# A helical minibinder against an AraC effector-binding domain

The target was an AraC effector-binding domain-containing protein from Actinomycetes. Its site ran along a helix, through the glycine- and proline-rich loop that follows, and across to a loop bearing acidic residues.

Target sequence: MSYEVTEVDLPERPAAVVRGHVAHDGIPAFLGGAFSAVIAAVGPRGLGPAGPAFARYRVADDGGWDIEAGFSLLAPLVGGDGEVEATTLPAGLAARTLHVGDYGMLGEAYAAVTAWLSEHDLAAAGEPWECYLDGPEVETPRTEVFFPCRPR

Starting sequence of the 93-residue binder: SEYYKAFKERSREELEEAVEGNKRFLELVKENLEGEEKAAALKNLVWWVAYGLKKAGAESLARELKEALIEVFGPEDPDVVRAVELYRRVVER

The two are predicted to dock like this:
């Protein structure tokens, strides 16, 4: 599978997320619950969703995953709402690519971005995130990967 | 499966409030977004709000949201045409 990787300069965006810590096999259920909770919280406020559903991943020390999952907003969420917390998606330089198909093959997209960064004298500058461009029951989903980077 | 839990746990009144908030959101989209961002916001509203309302048994509220899409942007807006087509596929199915 071939990936076109592009460099983008991103604005900082307000966002609302649910944060959690899950084992690998718990990720789909966590994302579903998180997206539902964020939408239920921001809907009455008219704040979003202003962009695709997204998730940022960090491998935790215990081998599980620390995840924040939610949506960008048109304006900041003031205060929390239960488990839903205000945050921002970072501004700055990022490598972006599009993955079409099975989420289980996303490792190939990350490998392509990592190789592209090396080829272009760029270094990783933060945790990547995924934007899910299609809804929850699509057979061949599209997933954007954003990988913060900086010049070496 | 877990996605629609929050919608199913809401009262009808709470779902009505969410629809009114999303109608206000549509006005803000019209004022503040264009191009791909506008298109994405309208598709997200169908996938994450209208479809969730249907799965919670609130199809009439989902229809109110579809009607608001058309009213705010006009029936011939290309992004509205695409969002309504998606709505028919996933909400009216």
């Amino acid at each position: 599978m071939s990936y076109e990787v592009t460099e983008v300069d991103l604005p900082e965006r307000p966002a609302a997320v649910v944060r959690g810590h899950v084992a690998h096999d718990g990720i789909p259920a966590f994302l579903g619950g998180a997206f539902s909770a964020v939408i239920a919280a921001v809907g009455p406020r008219g704040l979003g969703p202003a962009g695709p559903a997204f998730a940022r991943y960090r491998v935790a020390d215990d081998g599980g995953w620390d995840i924040e999952a939610g949506f960008s907003l048109l304006a900041p969420l003031v205060g929390g709402d239960g488990e839903v917390e205000a945050t921002t998606l970072p501004a700055g330089l990022a490598a972006r690519t599009l993955h079409v198909g099975d989420y289980g093959m996303l490792g190939e997209a990350y490998a392509a971005v990592t190789a592209w960064l090396s080829e272009h004298d760029l270094a990783a500058a933060g945790e990547p995130w995924e934007c899910y461009l299609d809804g929850p029951e699509v057979e061949t989903p599209r997933t954007e990967v954003f990988f913060p980077c900086r010049p070496r | 499966s877990e996605y629609y839990k929050a919608f199913k746990e809401r009262s009808r009144e709470e779902l009505e409030e969410a629809v009114e908030g999303n109608k206000r959101f549509l006005e803000l989209v019209k004022e503040n977004l264009e191009g791909e961002e506008k298109a994405a916001a309208l598709k997200n509203l169908v996938w994450w709000v209208a479809y969730g309302l249907k799965k919670a048994g609130a199809e009439s509220l989902a229809r109110e949201l579809k009607e608001a899409l058309i009213e705010v942007f006009g029936p011939e807006d290309p992004d509205v045409v695409r969002a309504v087509e998606l709505y028919r596929r996933v909400v009216e199915r």

All structures and effects on binding here were computed rather than measured, and may be mistaken.

In the starting model, the binder's N-terminus and helix 1 lay against the target helix around Ser36. Helix 2 covered target Pro44, the Gly46–Ala50 stretch and Leu74, while helix 3 reached target Phe35, Phe71 and the Pro136 loop. Each round edited the baseline, meaning the best binder design up to that point.

## The hydrophobic center

Round 1, Leu28→Val + Trp47→Lys, gave a poorer predicted binder. Leu28 had rested on target Leu74, and Trp47 on target Gly135, Pro136 and Val138. The variant could not be placed reliably, so its contacts were unknown. Lysine lacks the flat ring that suits a glycine-proline surface, a plausible cost, though the two edits were not separated.

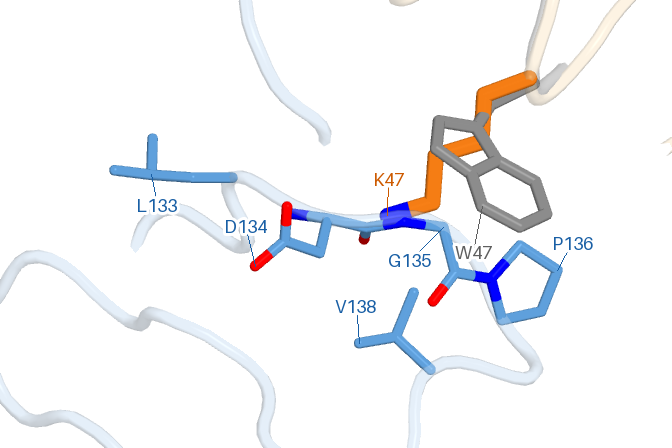
Trp47→Lys laid onto the earlier pose near target Gly135, Pro136 and Val138, with the old side chain gray, the new one orange and target residues blue. Each close-up shows one of several predicted models, with close polar atoms joined by dashes; only those that persist from model to model count as bonds in the text.

In round 2, Trp48→Leu was predicted to weaken binding. The tryptophan had nestled among target Phe35, Ile39, Ala53, Phe71 and Pro136, and with leucine no dependable complex emerged. Hydrophobic character alone was apparently insufficient, since bridging these separate parts of the target probably took a large ring.

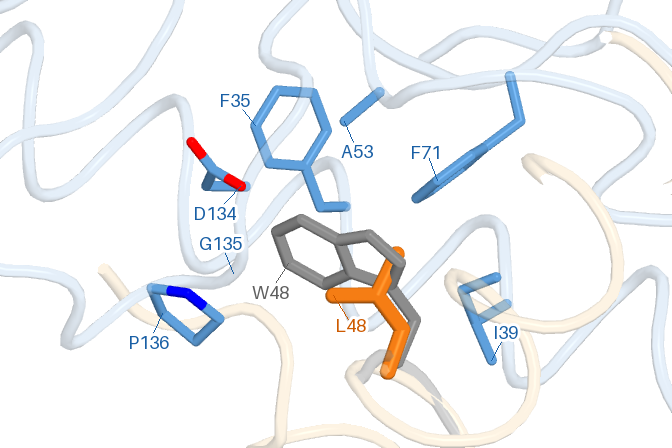
Trp48→Leu overlaid on the earlier pose, among target Phe35, Ile39, Ala53, Phe71 and Pro136.

## Along the target helix

Tyr3→Asn + Ala6→Glu ranked worse in round 3. Tyr3 had leaned on target Gly32 and Phe35, and both binder residues had made backbone hydrogen bonds to target Ser36. The new binding geometry was uncertain. Glutamate may have crowded the serine where alanine had fitted closely, but the lost ring could also have mattered.

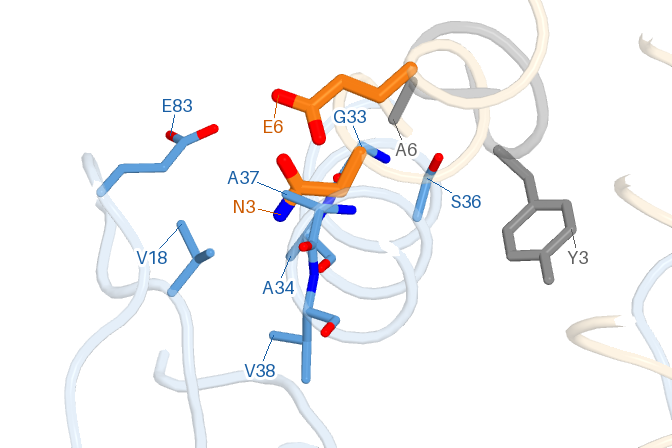
Tyr3→Asn + Ala6→Glu superimposed on the earlier pose, beside target Gly33, Ser36 and Ala37.

With Ala18→Leu, round 4 produced a far better predicted binder, which became the baseline. On helix 2, alanine had met target Pro44, whereas leucine reached target Ile39 and Gly43. The longer nonpolar side chain probably filled space against the end of the target helix. Elsewhere, binder Arg10 settled on target Ala40, while binder Ala6 lost its contacts with target Ser36, and binder Asn44 its packing against target Pro49.

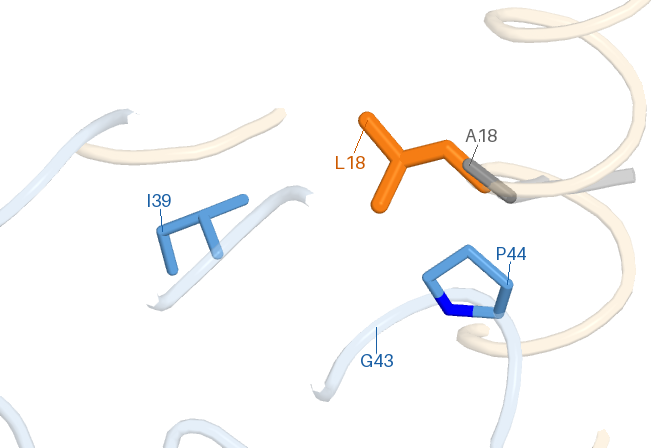
Ala18→Leu with target Ile39, Gly43 and Pro44.

Round 5 tried Gly21→Leu + Ala41→Phe and ranked far worse. Gly21 had skimmed target Gly43, Pro44 and Gly46, and Ala41, on helix 3, had grazed target Ala50. No trustworthy arrangement was found for the variant. Such light contacts may have marked places where the chains passed too closely to admit bulk.

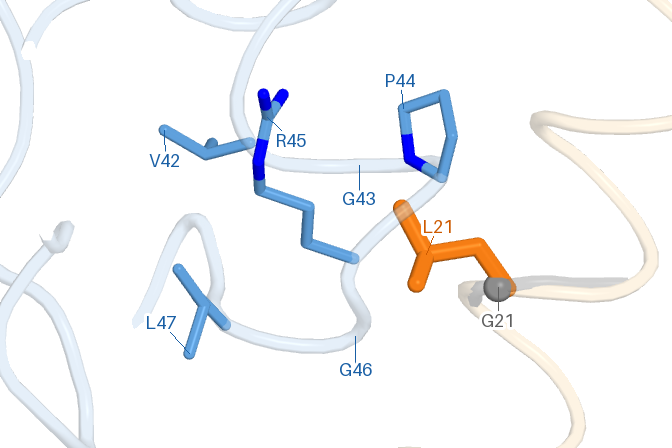
Gly21→Leu laid onto the earlier pose, near target Gly43, Pro44 and Gly46.

The round 6 variant, Tyr3→Val + Arg10→Ile, was predicted to bind worse. Val3 kept target Gly32 and picked up Pro136, but gave up Phe35 and the backbone hydrogen bond to Ser36. Ile10 had no lasting partner, whereas arginine had reached target Ala40. Either loss could have been responsible, and renewed contact between binder Ala6 and target Ser36 did not compensate.

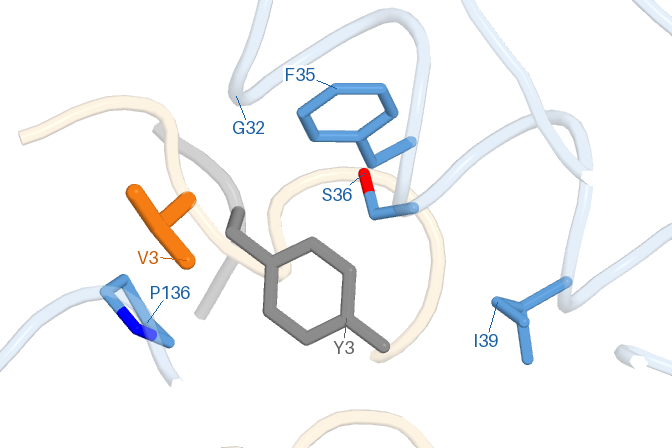
Tyr3→Val with target Gly32, Phe35, Ser36 and Pro136.

Glu2→Gly, alone in round 7, was predicted to destabilize the complex. Glutamate had lain against target Ala29 and Gly32, while glycine only brushed target Gly32, Gly33 and Ser36. Binder Arg10 also left target Ala40. Because Glu2 had formed no salt bridge with the target, lost packing or a floppier N-terminus seemed likelier causes than lost charge.

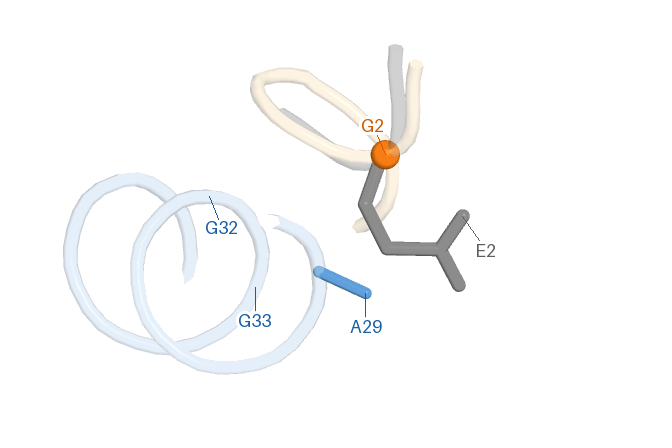
Glu2→Gly beside target Ala29, Gly32 and Gly33.

## The glycine-rich loop and the edges of the site

In round 8, Phe25→Leu + Asn44→Leu made a poorer predicted binder. From helix 2, Phe25 had covered target Gly46 through Ala50 as well as Leu74; its replacement held only Gly46, Gly48 and Leu74. On helix 3, Leu44 traded asparagine's hydrogen bond to the backbone of target Gly51 for packing against Gly51 and Pro52. A loop with exposed backbone plausibly suited both a flat ring and a polar amide, and this pair removed both.

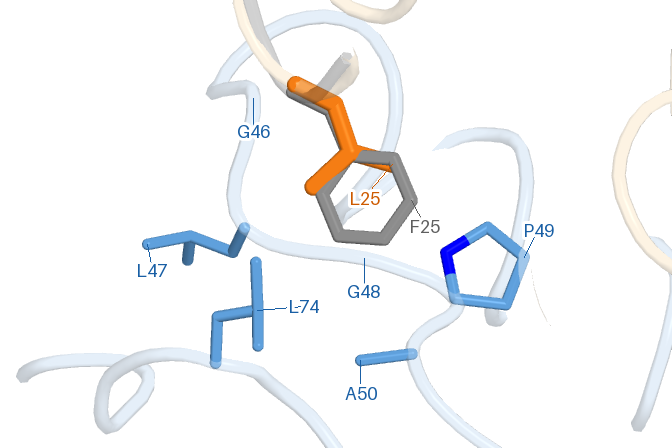
Phe25→Leu against target Gly46 through Ala50 and Leu74.

Glu2→Ile + Gly21→Glu was predicted to bind far worse in round 9. The variant had no well-defined placement, so the fate of position 2's contacts with target Ala29 and Gly32 was unknown. Both replacements of binder Gly21 had now accompanied large drops, which suggested little room beside target Gly43 and Pro44, although neither was tested alone.

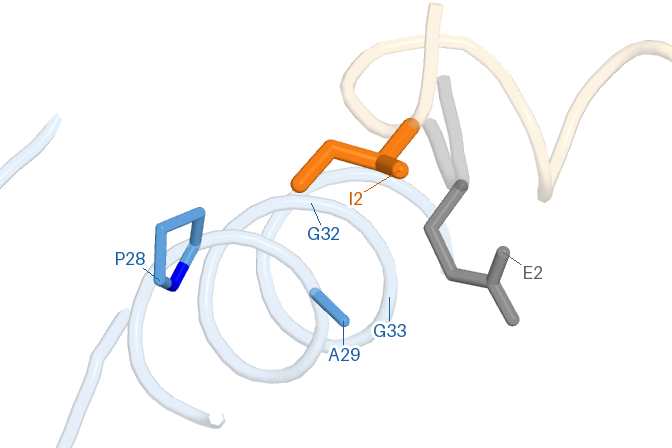
Glu2→Ile overlaid on the earlier pose, near target Pro28, Ala29, Gly32 and Gly33.

Round 10, Leu28→Asn, left the ranking essentially unchanged and was not kept. In this baseline, leucine had made only glancing contact with target Gly46 and Leu74. Asparagine hydrogen-bonded to the backbone of the former and rested on the latter. The new bond may simply have repaid the cost of taking an amide out of water.

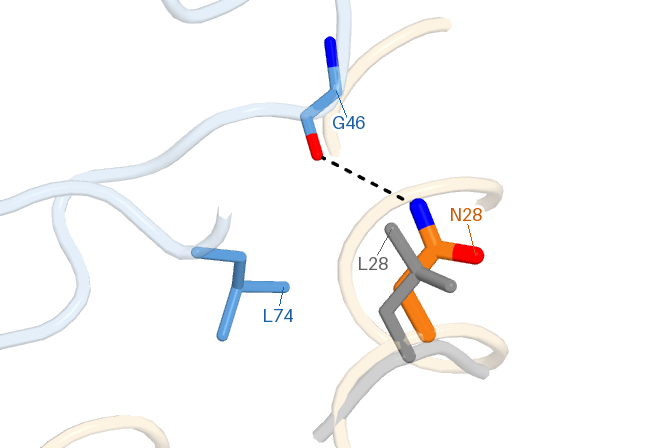
Leu28→Asn with target Gly46 and Leu74.

For Tyr3→His + Phe25→Asn, in round 11, predicted binding was much weaker. Tyr3 had sat against target Gly32, Phe35 and Ser36, and Phe25 across the target's glycine-rich loop. The variant's own contacts could not be assigned with confidence. A small polar residue was unlikely to replace the phenyl ring's coverage, in keeping with round 8, but the histidine may have contributed.

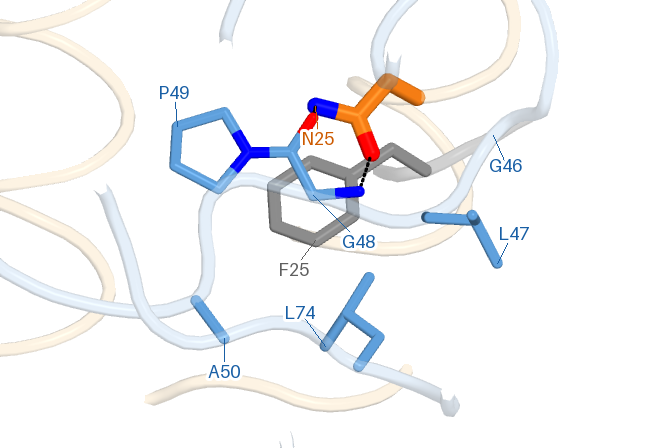
Phe25→Asn beside target Gly46 through Ala50 and Leu74.

## The acidic loop and the flank of the target helix

Tyr51→Asn ranked worse in round 12. From helix 3, tyrosine had both lain against target Glu137 and hydrogen-bonded to it, whereas asparagine scarcely reached it. An amide can also donate a hydrogen bond, so the shortfall was probably one of length and surface area. Packing gained elsewhere, including binder Trp48 on target Ile39, did not make up for it.

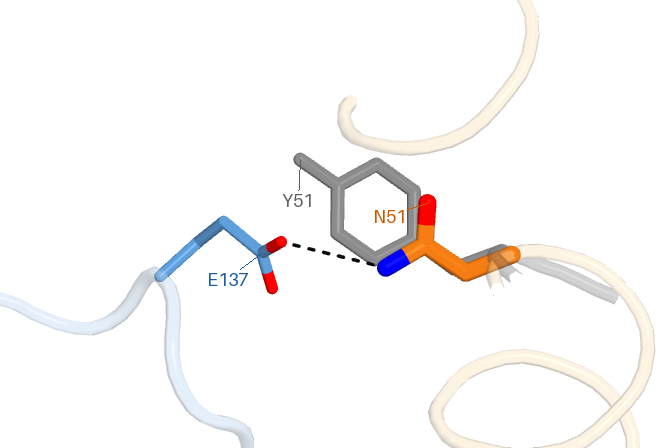
Tyr51→Asn with target Glu137.

Round 13 combined Glu2→Ser + Val49→Phe and was predicted to destabilize the complex severely. Val49, on helix 3, had been just within reach of target Ile39, and Glu2 had contacted target Ala29 and Gly32. With no reliable model of the variant, crowding next to binder Trp48 and lost N-terminal packing both remained conjectures.

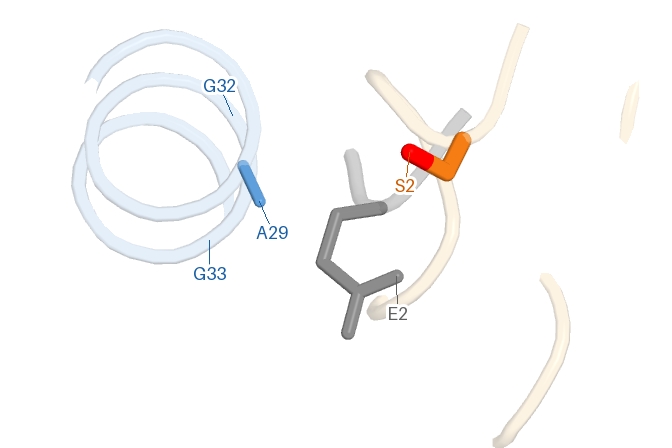
Glu2→Ser near target Ala29, Gly32 and Gly33.

In round 14, Glu2→Thr + Arg10→Val was a far poorer predicted binder. Thr2 exchanged packing on target Ala29 and Gly32 for a hydrogen bond to the Ala29 backbone, and Val10 lost arginine's hold on target Ala40. As in round 6, a branched residue at position 10 seemed too short, though these modest changes did not explain so large a drop.

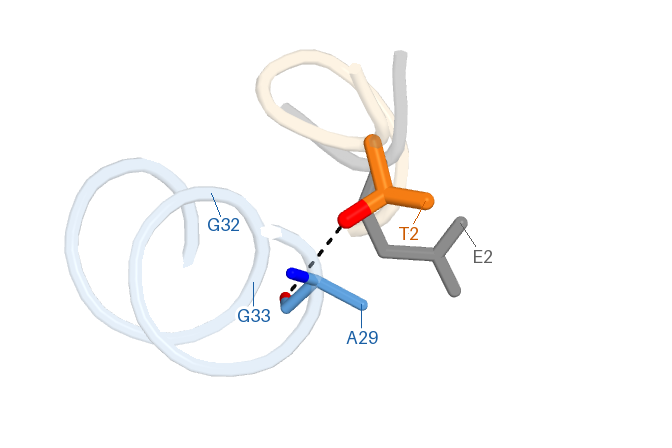
Glu2→Thr with target Ala29, Gly32 and Gly33.

## Around the central contacts

Glu2→Met + Ala40→Gln was predicted to strengthen binding in round 15, and both edits entered the baseline. Met2 retained target Ala29 but not Gly32. The binder's Ala40 had lacked a stable partner, whereas glutamine extended from helix 3 to target Gly51 and Pro52. Nearby, binder Asn44 gained a hydrogen bond to the backbone of target Pro49, and binder Leu18 picked up target Pro44. Fuller coverage of the loop was a reasonable explanation, but neither edit could be credited alone.

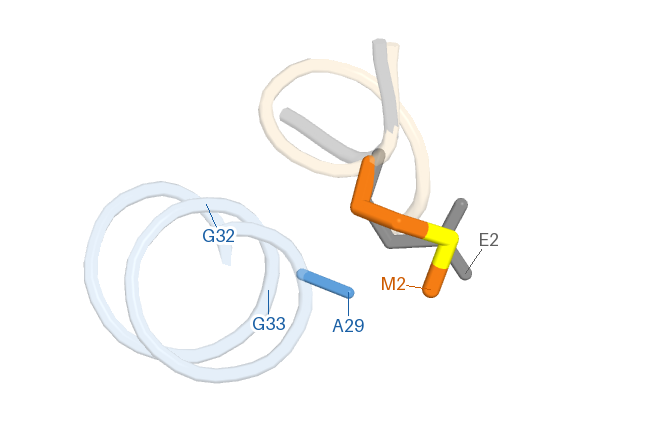
Glu2→Met alongside target Ala29, Gly32 and Gly33.

Round 16, Phe7→Tyr + Val29→Tyr, ranked far worse. On helix 1, Phe7 had contacted target Ser36 and Ile39, and tyrosine kept only Ser36. Tyr29 engaged target Leu74 more fully than valine had. However, binder Leu18 also came off target Ile39, and binder Tyr3 lost its backbone bond to target Ser36. A hydroxyl near the nonpolar isoleucine, or extra bulk at position 29, may have shifted the binder.

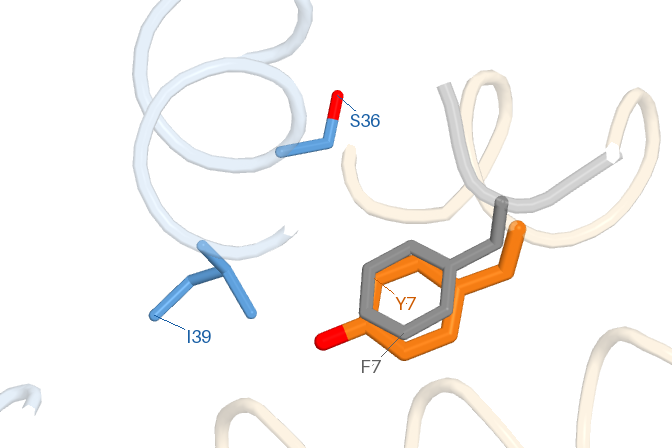
Phe7→Tyr with target Ser36 and Ile39.

The round 17 pair, Asn22→Asp + Leu45→Ile, was predicted to bind better and was carried forward. On helix 2, Asp22 only grazed target Gly43, Gly48 and Pro49, as asparagine had. On helix 3, Ile45 just reached target Pro49, where leucine had made no consistent contact. Binder Tyr51 regained packing against target Glu137, binder Leu18 moved from target Ile39 and Gly43 to Ala40, and binder Tyr3 left target Phe35. These contacts did not clearly explain the gain.

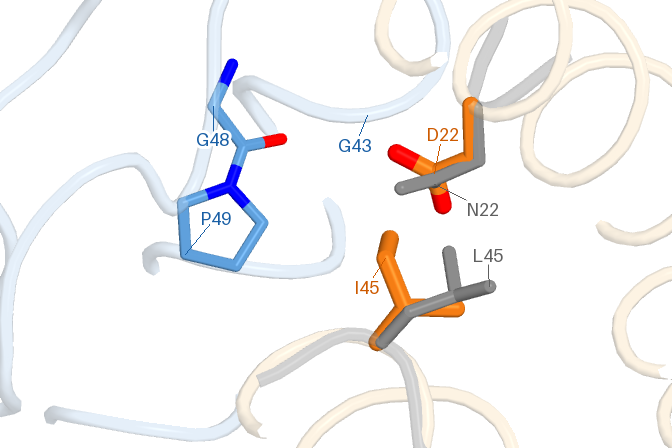
Asn22→Asp + Leu45→Ile near target Gly43, Gly48 and Pro49.

Tyr3→Ser + Tyr4→Thr ranked about the same in round 18, so the baseline stood. Ser3 preserved the backbone hydrogen bond to target Ser36 and added contact with Gly32, while position 4 stayed marginal. Binder Lys43 gained a salt bridge to target Asp134, but binder Asn44, Trp47 and Trp48 each shed some contact. In this background, the backbone at position 3 seemed to matter more than the ring.

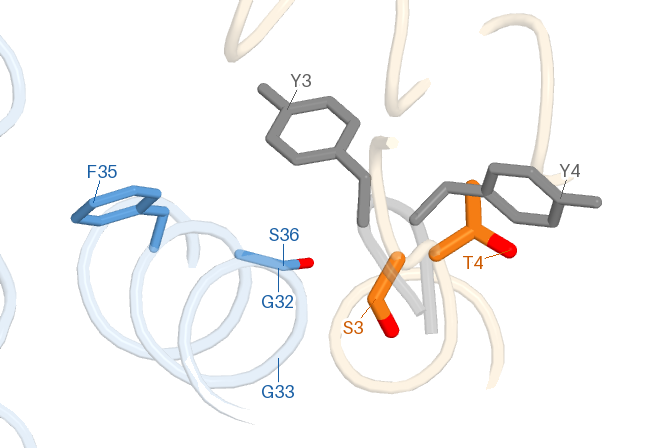
Tyr3→Ser + Tyr4→Thr beside target Gly32, Gly33, Phe35 and Ser36.

## The whole interface

The best design was that of round 17, a far better predicted binder than the start, with a confidently modelled interface. It carried Glu2→Met + Ala18→Leu + Asn22→Asp + Ala40→Gln + Leu45→Ile.

Final sequence: SMYYKAFKERSREELEELVEGDKRFLELVKENLEGEEKAQALKNIVWWVAYGLKKAGAESLARELKEALIEVFGPEDPDVVRAVELYRRVVER

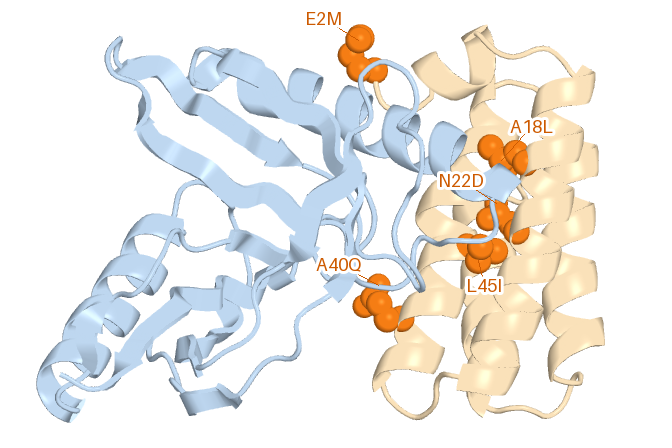
The final complex, with the target pale blue, the binder pale orange and side chains that differ from the start as orange spheres.

The predictions favored a binder built around aromatic side chains: Trp48 among target Phe35, Ile39 and Phe71, and Tyr51 reaching target Glu137. Paired edits suggested the same for binder Phe25 over the glycine-rich loop and Trp47 against target Pro136. Along the target helix, leucine at binder position 18 gave the only large gain. Binder Phe7 on target Ile39 and the long Arg10 on target Ala40 also looked worth keeping, again on paired evidence.

The favored designs met the target's Pro49–Pro52 stretch with amides, Asn44 bonding to its backbone and Gln40 lying alongside. Met2 arrived together with Gln40, and Asp22 with Ile45, so their separate contributions remained unknown. Binder position 28 tolerated asparagine, and position 3 accepted serine in a variant that kept its backbone bond to target Ser36.

The predictions argued against shrinking the central aromatics or putting glycine at binder position 2. Less certainly, because the edits came in pairs, they disfavored short branched residues at 10, tyrosine at 7 or 29, and added bulk at 6, 21, 41 and 49, where small side chains may already have filled the available room.